# A nanobody against CueR, mutation by mutation

The target was CueR, an HTH-type transcriptional regulator from Gammaproteobacteria, and the binder was a nanobody of 117 residues. All structures and outcomes here were computed, and none was measured in an assay.

Target sequence: MYIGEVAKKTGLSVKAIRFYEEKDLIIAPKRKGVYRVYTPEHIEVLKLISEAKDLGVTLSELKGVIKYHNGSANWTEINAFLVVIRQRLENELQAISEKIAKLDICIGSINSCQKTA

Starting nanobody: QVQLVESGGGLVQPGGSLRLSCAASRSNIFIFTRGWYRQAPGKERESVASHGPFGFTSYADSVKGRFTISRDNAKNTVYLQMNSLKPEDTAVYYCTTPDLATGRDSWGQGTQVTVSS

Here is the predicted structure of the unmutated complex.
């Protein structure tokens, strides 16, 4: 698969895909002539990177987790990392919900005072 | 070699609902992107919905708000809940996921959905 279709499938720009290759987040694709040829694994790792970044995961964290052995990504370790990130986001959601509840109490008190004034 | 088995297709009236299922043969693919595609007679196959590694979902504009993709990791199954069905939703629906053993995407055989009075 060539980079144009990879960009469509991943929602990434061509520049971003090349940047991730430069940063060793994806294994360098094989060439056919002047063109890079991407595999389903490249696309899956690129989708993972894109989604993780949207969740606030840094490139440094991703480089620490995404490793290759014999040309294959370490999907077992990547999966363990996804579970950790999911738990982190659940904890953040709970903390935000508690802040909103505190704010709602404050708003309710203001509204009660305004009605009596 | 991932095998995908689709089910839940059938004939339904406009405004009706169907739930498609796609069971995968191996549990080690539960973090991979799962996709639903459809192909109507005389048309190109099109993406309908996807469920990424972190659970980010995307939908074709034509189904947004009516279709919901979800995943049950314990059953290694992905679902497509289709509500408010229209005649233009009539198609063969396929599920897909990356298959690293073959270096290609695996596809199910498809399940027919027909929306007609």
């Amino acid at each position: 698969m060539y980079i144009g279709e990879v960009a469509k499938k991943t929602g990434l720009s061509v520049k971003a895909i090349r940047f991730y290759e430069e940063k060793d987040l994806i294994i360098a694709p094989k060439r056919k002539g002047v063109y890079r040829v991407y595999t389903p694994e490249h696309i899956e790792v690129l989708k993972l990177i894109s989604e993780a970044k949207d969740l606030g995961v840094t490139l440094s964290e991703l480089k620490g987790v995404i490793k290759y052995h014999n040309g294959s990504a370490n999907w077992t370790e990547i999966n363990a990392f996804l579970v950790v990130i999911r738990q982190r986001l659940e904890n953040e959601l709970q903390a935000i919900s508690e802040k909103i509840a505190k704010l709602d109490i404050c708003i309710g008190s203001i509204n009660s005072c305004q009605k009596t004034a | 070699q991932v095998q995908l088995v689709e089910s839940g297709g059938g004939l339904v009236q406009p405004g009706g609902s169907l739930r498609l299922s796609c069971a995968a043969s191996r549990s080690n693919i539960f973090i991979f992107t799962r996709g639903w595609y459809r192909q109507a007679p005389g048309k190109e196959r099109e993406s309908v919905a996807s469920h990424g590694p972190f659970g980010f979902t995307s939908y074709a504009d034509s189904v947004k708000g009516r279709f919901t993709i979800s995943r049950d990791n314990a059953k290694n199954t992905v679902y497509l809940q289709m509500n408010s069905l229209k005649p233009e939703d009539t198609a063969v629906y396929y599920c897909t996921t990356p298959d690293l053993a073959t270096g290609r995407d695996s596809w199910g055989q498809g399940t027919q959905v027909t929306v007609s009075s």

Numbering runs sequentially along each chain, without an antibody scheme. The starting design sat on a mostly helical surface. In CDR1, F30, I31 and F32 gathered around the target's W75, N79 and L82, while T33 hydrogen-bonded to target E44. In CDR2, P53, F54 and F56 covered the target's helix from L48 to L55. In CDR3, P98 and L100 lay near target E41 and E44, and D105 formed a salt bridge with target K9.

Each step applied mutations to the current lead, the best design up to then, and was judged against it.

## CDR3 and the neighbouring loops

Step 1 combined F32Y, P98R and R104E. F32 had rested on the target's E44 and W75, P98 had touched E44, and R104 had grazed P40. Predicted affinity was lower. The variant could not be placed reliably on the target, so no single mutation could be blamed.

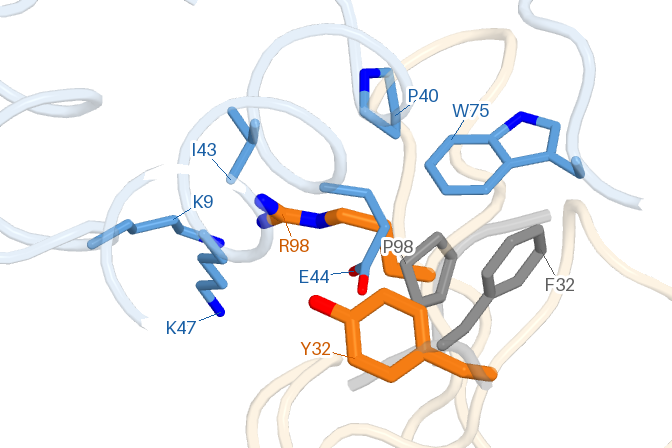
F32Y and P98R overlaid on the lead's pose near target P40, E44 and W75, with old side chains gray, new ones orange and target residues blue. Only one of the repeated predictions is pictured each time, with dashes for its possible hydrogen bonds; the text goes by what most predictions agree on, which may be fewer bonds.

Step 2 tried L100Y, replacing a leucine that lay against the target's E41 and W75. The modelled interaction got weaker, with no dependable pose. The longer, more rigid tyrosine may not have fitted where leucine did.

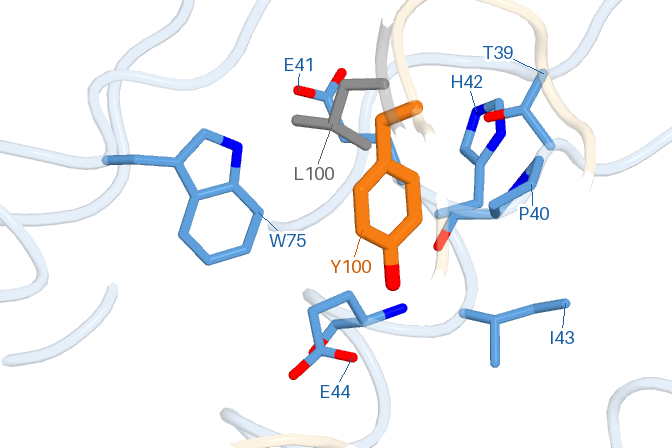
L100Y overlaid on the lead's pose, near target E41 and W75.

Step 3 made F32Y, F56Y and D105R. F32 had contacted the target's E44 and W75, F56 had covered E51, D54 and L55, and D105 had paired with K9. The variant was inferior by the score, and its placement was uncertain. Arginine facing a lysine could have turned attraction into repulsion, though the added hydroxyls may also have mattered.

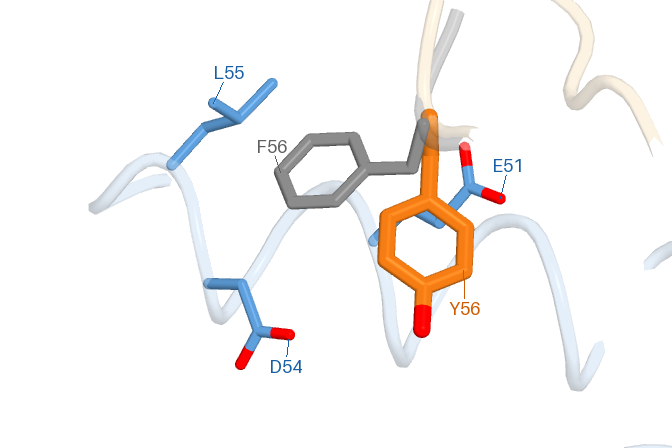
F56Y overlaid on the lead's pose, beside target E51, D54 and L55.

Step 4 brought together I31V, F54D and P98I. I31 had touched the target's W75, N79 and L82, and P98 its E44. F54 had nestled among target L48, E51, A52, L55, L82 and I85, with a backbone hydrogen bond to E51. Predicted affinity came out lower, without a credible pose. Aspartate was the natural suspect, since burying a charge among leucines and beside a glutamate is costly.

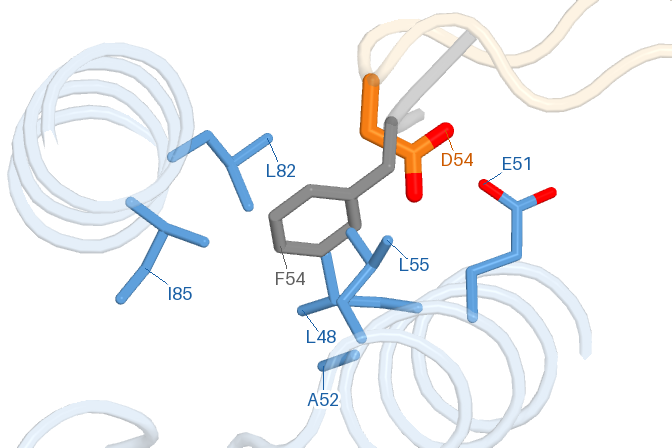
F54D overlaid on the lead's pose, among target L48, E51, L55 and L82.

Step 5 tested G103Y, at a glycine that only brushed the target's P40. The modelled interaction was essentially unchanged, and the lead was retained. Tyrosine also just brushed P40, so its ring apparently found little to engage.

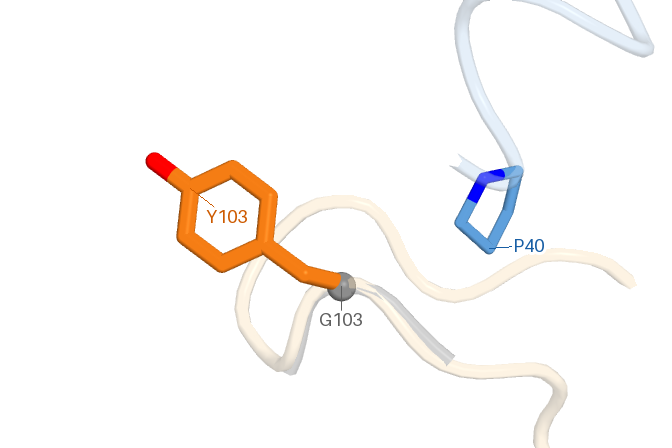
G103Y beside target P40.

## The surface around target W75 and L82

Step 6 introduced F32R, removing the ring that rested on the target's E44 and W75. This design was superior by the score and became the current lead. R32 touched target L82. Nearby, the backbone of binder F30 gained a hydrogen bond to target N79, and binder I31 traded N79 and L82 for E44. Arginine formed no salt bridge, so the benefit may have come from CDR1 settling differently.

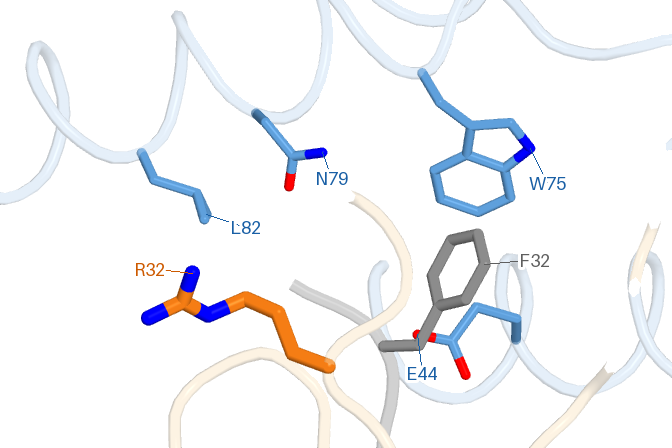
F32R with target E44, W75, N79 and L82.

Step 7 combined P53R, F54Y and L100F. P53 had lain on the target's K47 and L48, F54 had filled the hydrophobic pocket between L48 and L82, and L100 had met E41 and W75. Predicted affinity was far lower, and no trustworthy pose emerged. All three replacements were larger, making crowding plausible.

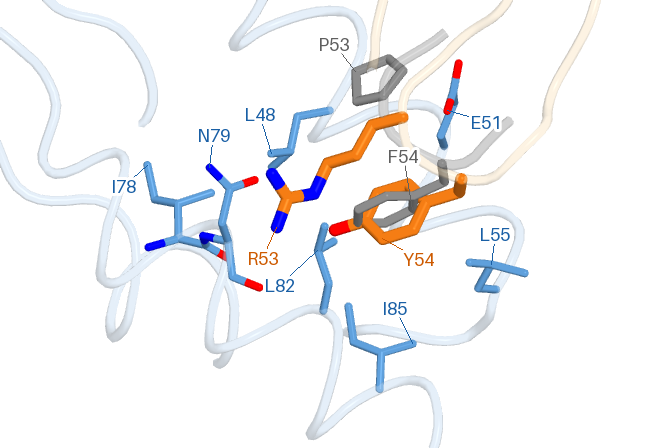
F54Y and P53R overlaid on the lead's pose, near target L48, E51 and L82.

Step 8 made F30L, G55D and F56E. F30 had touched the target's W75 and bonded through its backbone to N79, G55 had skimmed E51, and F56 had covered E51, D54 and L55. The modelled interaction got much weaker, and the binder's position was unresolved. The new carboxylates may have been repelled by target E51 and D54, although F30L was not assessed separately.

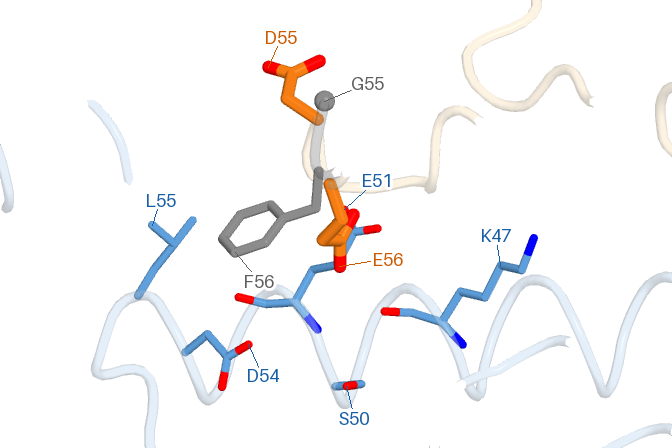
F56E and G55D overlaid on the lead's pose, near target E51, D54 and L55.

Step 9 tried F54L, exchanging the pocket's aromatic occupant, which reached from target L48 to I85, for a smaller aliphatic one. Predicted affinity was higher, and the mutation was carried forward. L54 gave up target I85 but kept the other pocket contacts and the backbone bond to E51, which binder P53 now touched too. Leucine probably fitted more comfortably while remaining hydrophobic.

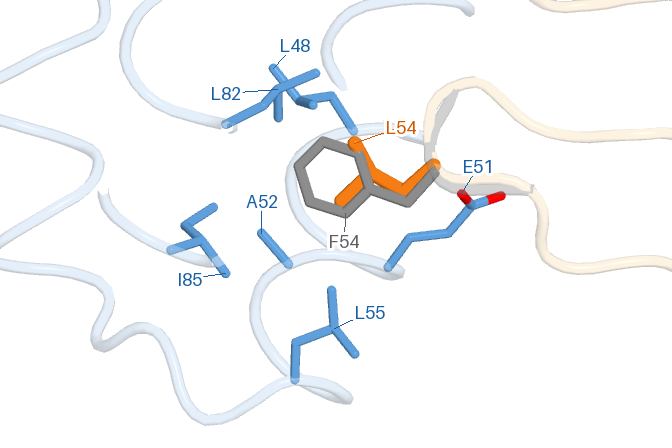
F54L among target L48, E51, A52, L55, L82 and I85.

## The target's P40 edge and central helix

Step 10 combined R32F, R104D and D105Y. R32 by then had only marginal contact with the target's E44, N79 and L82, R104 grazed P40, and D105 held the salt bridge to K9. The modelled interaction got stronger, and all three mutations entered the lead.

F32 returned to target E44 and W75, D104 stayed peripheral, and Y105 settled against P40. Binder Y37, in the framework, gained a hydrogen bond to target K9, and binder P98 regained E44. Some recent gains, including F30's backbone bond, disappeared. Ring packing and a new partner for K9 may have outweighed the lost salt bridge, but credit could not be divided.

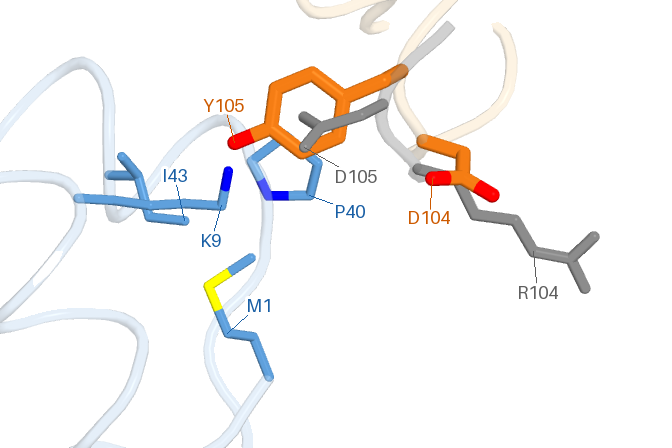
D105Y and R104D near target M1, K9 and P40.

Step 11 made F32Y, G52N and P98Q. F32 had sat on the target's E44 and W75, G52 had skimmed E51, and P98 had contacted P40 and E44. The variant was far inferior by the score and had no reliable pose. Replacing glycine and proline could have disturbed the loop shapes.

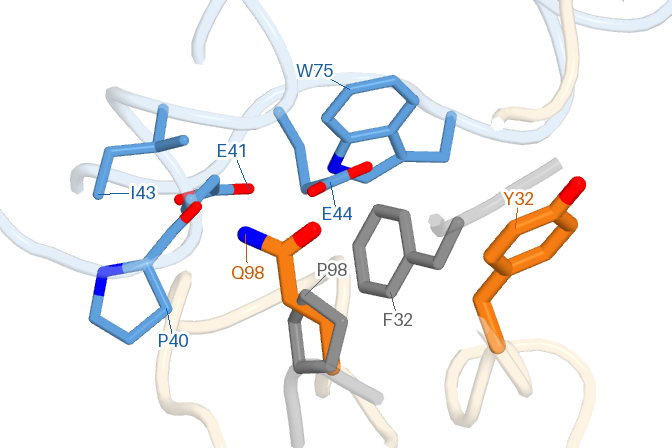
P98Q and F32Y overlaid on the lead's pose, near target P40, E44 and W75.

Step 12 tested F56W, enlarging the ring that covered the target's E51, D54 and L55. Predicted affinity was much lower. No convincing pose remained to explain why, though the indole may have been too bulky for this part of the helix.

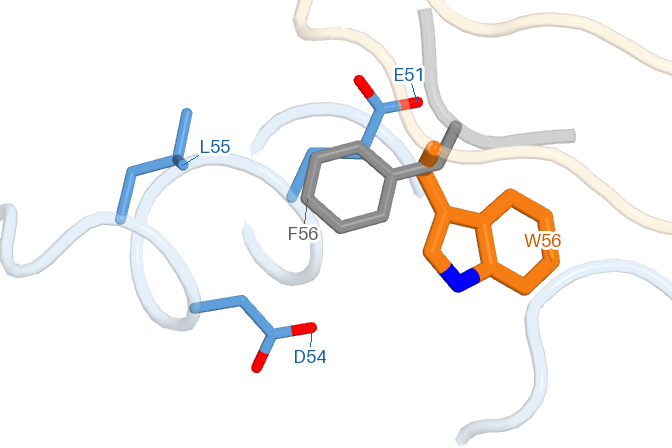
F56W beside target E51, D54 and L55.

Step 13 combined L54F, F56S and P98L. L54 had occupied the pocket, F56 had lain over the target's E51, D54 and L55, and P98 had touched P40 and E44. The modelled interaction weakened greatly, leaving the placement in doubt. L54F undid an earlier gain, serine presumably covered little of the helix, and leucine may have loosened CDR3.

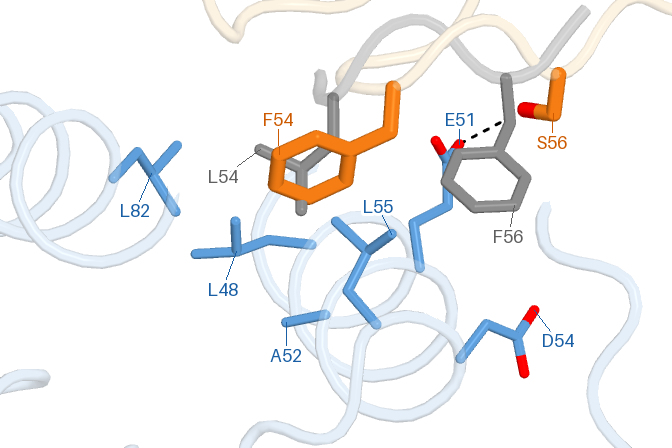
L54F and F56S with target L48, E51, D54, L55 and L82.

Step 14 tried Y105E, replacing the ring that rested on the target's P40. By the score, the variant was inferior. E105 restored a salt bridge to target K9 and binder T33 picked up K47, but binder P98 lost P40. Packing at this edge seemed worth more than an ion pair, perhaps because water competes for exposed charges.

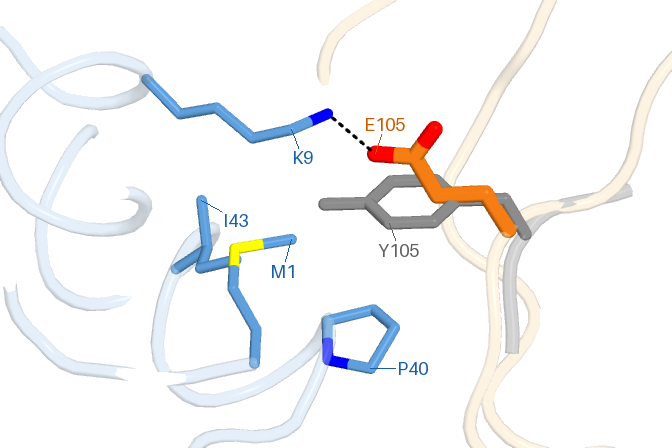
Y105E with target M1, K9, P40 and I43.

Step 15 made F32N, P53H and P98R. F32 had contacted the target's E44 and W75, P53 its K47 and L48, and P98 its P40 and E44. Predicted affinity was far lower, with no well-defined pose. Losing an aromatic ring and both prolines may have cost packing and loop rigidity together.

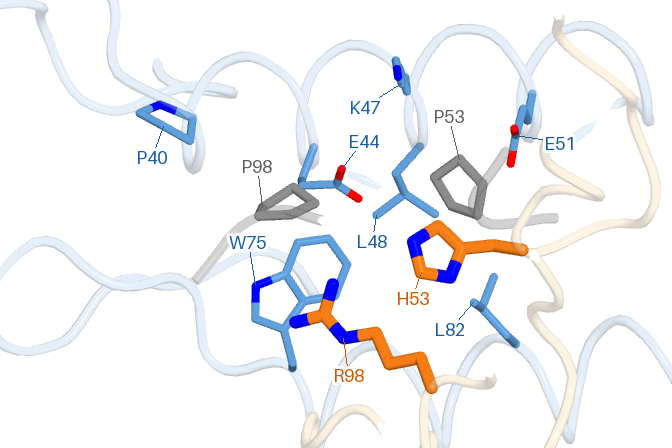
P53H and P98R near target P40, E44, K47 and L48.

## CDR1 and the adjoining pocket

Step 16 combined I31R, F32Y and G103V. I31 had touched the target's W75 and L82, F32 had rested on E44 and W75, and G103 had brushed P40. Predicted affinity was higher, and this became the current lead.

R31 kept its predecessor's contacts and added a hydrogen bond to target N79. Y32 likewise kept the old contacts and hydrogen-bonded to E41, while V103 reached T39. Binder L100 moved from target E41 to S72, Y105 gained M1, and L54 lost L55. Both CDR1 side chains seemed to add polar bonds without sacrificing packing. F32Y had appeared in three inferior variants, so its effect probably depended on, or was masked by, the accompanying mutations.

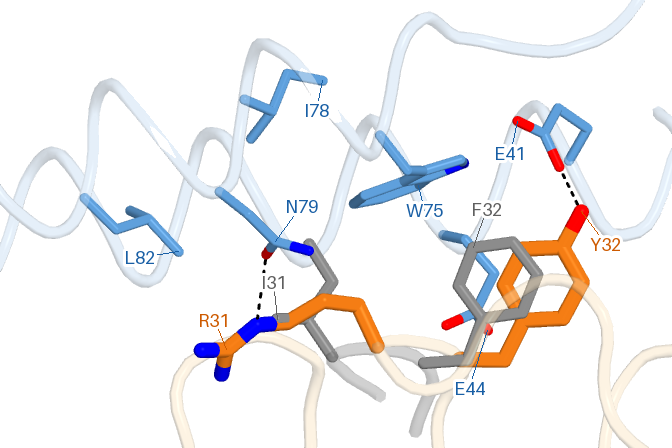
I31R and F32Y with target E41, E44, W75, N79 and L82.

Step 17 tested the reversion R31I, removing the arginine that lay along the target's W75 and L82 and bonded to N79. The modelled interaction got weaker. I31 merely touched N79, binder F30 shifted from N79 to E44 and W75, and binder Y32 lost E41, hydrogen bond included. This single change supported arginine's contribution and suggested that it also helped position Y32.

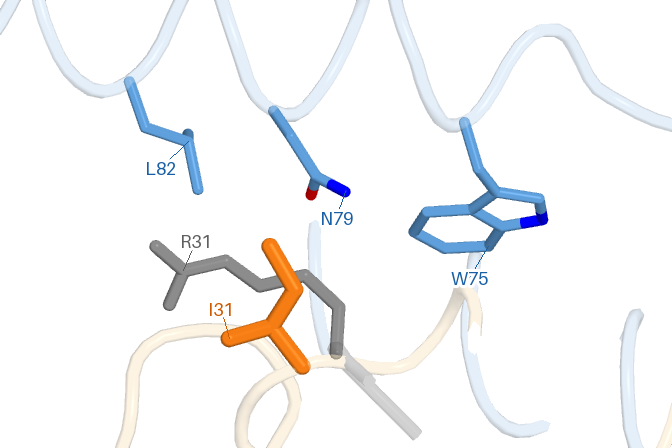
R31I beside target W75, N79 and L82.

Step 18 tried L54Y, at the leucine enclosed by the target's L48, E51, A52 and L82. The result was far inferior by the score, and no pose could be trusted. Since the pocket had accepted phenylalanine, tyrosine's hydroxyl was the likely problem, adding length and polarity in a hydrophobic space.

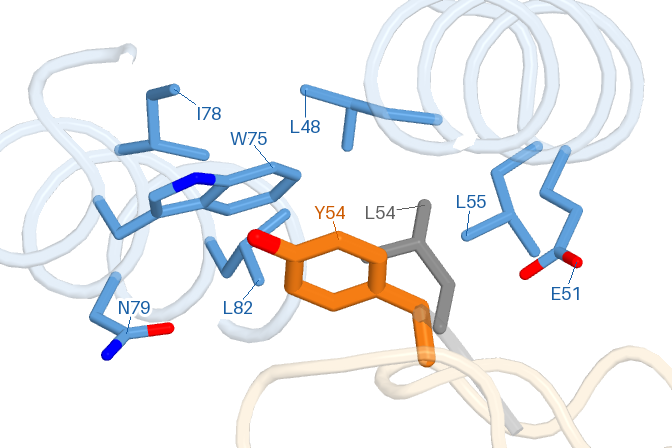
L54Y overlaid on the lead's pose, among target L48, E51 and L82.

Step 19 made L54F, F56S and Y105R. L54 had filled the pocket, F56 had covered the target's E51, D54 and L55, and Y105 had rested on M1 and P40. Predicted affinity was much lower, again without a dependable pose. The first two mutations repeated the pairing from step 13, and arginine may additionally have been repelled by target K9.

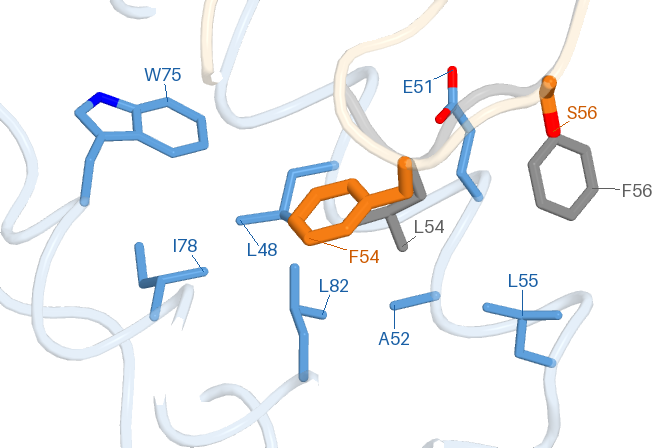
L54F and F56S overlaid on the lead's pose, near target L48, E51, L55 and L82.

## The interface as a whole

The best design overall came from step 16. It differed from the start by I31R, F32Y, F54L, G103V, R104D and D105Y, had far higher predicted affinity, and was modelled with a confident interface.

Final nanobody: QVQLVESGGGLVQPGGSLRLSCAASRSNIFRYTRGWYRQAPGKERESVASHGPLGFTSYADSVKGRFTISRDNAKNTVYLQMNSLKPEDTAVYYCTTPDLATVDYSWGQGTQVTVSS

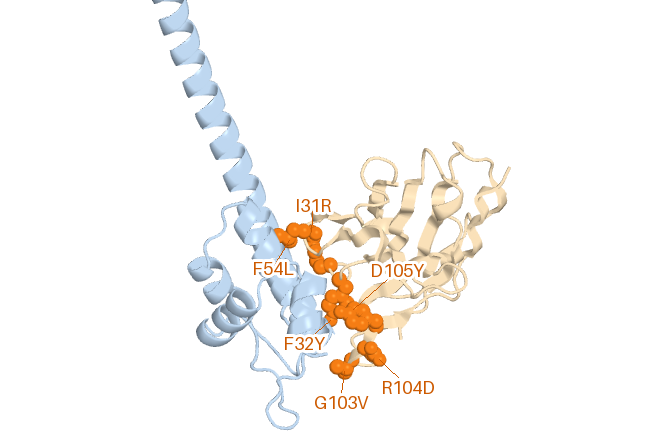
The final complex, with the target pale blue, the binder pale orange and side chains differing from the start as orange spheres.

In CDR2, the predictions favored leucine at binder position 54, in the pocket formed by target L48, A52 and L82, and phenylalanine at 56, over target E51, D54 and L55. In CDR1 they favored arginine at 31, lying along target W75 and L82 and bonding to N79. Beside it, Y32 bonded to target E41 and T33 to E44, although position 32 accepted several side chains depending on context. In CDR3, tyrosine at 105 against target M1 and P40 was preferred to glutamate, with framework Y37 serving target K9. V103 and D104 were never tested alone.

The predictions argued against tyrosine at binder positions 54 and 100 and tryptophan at 56. More tentatively, because these changes came only in combinations, they disfavored acidic residues in CDR2, serine at 56, arginine at 105 and replacing P53 or P98. Overall, they favored snug, moderately sized hydrophobic side chains on the central helix, flanked by residues that could both pack and form hydrogen bonds.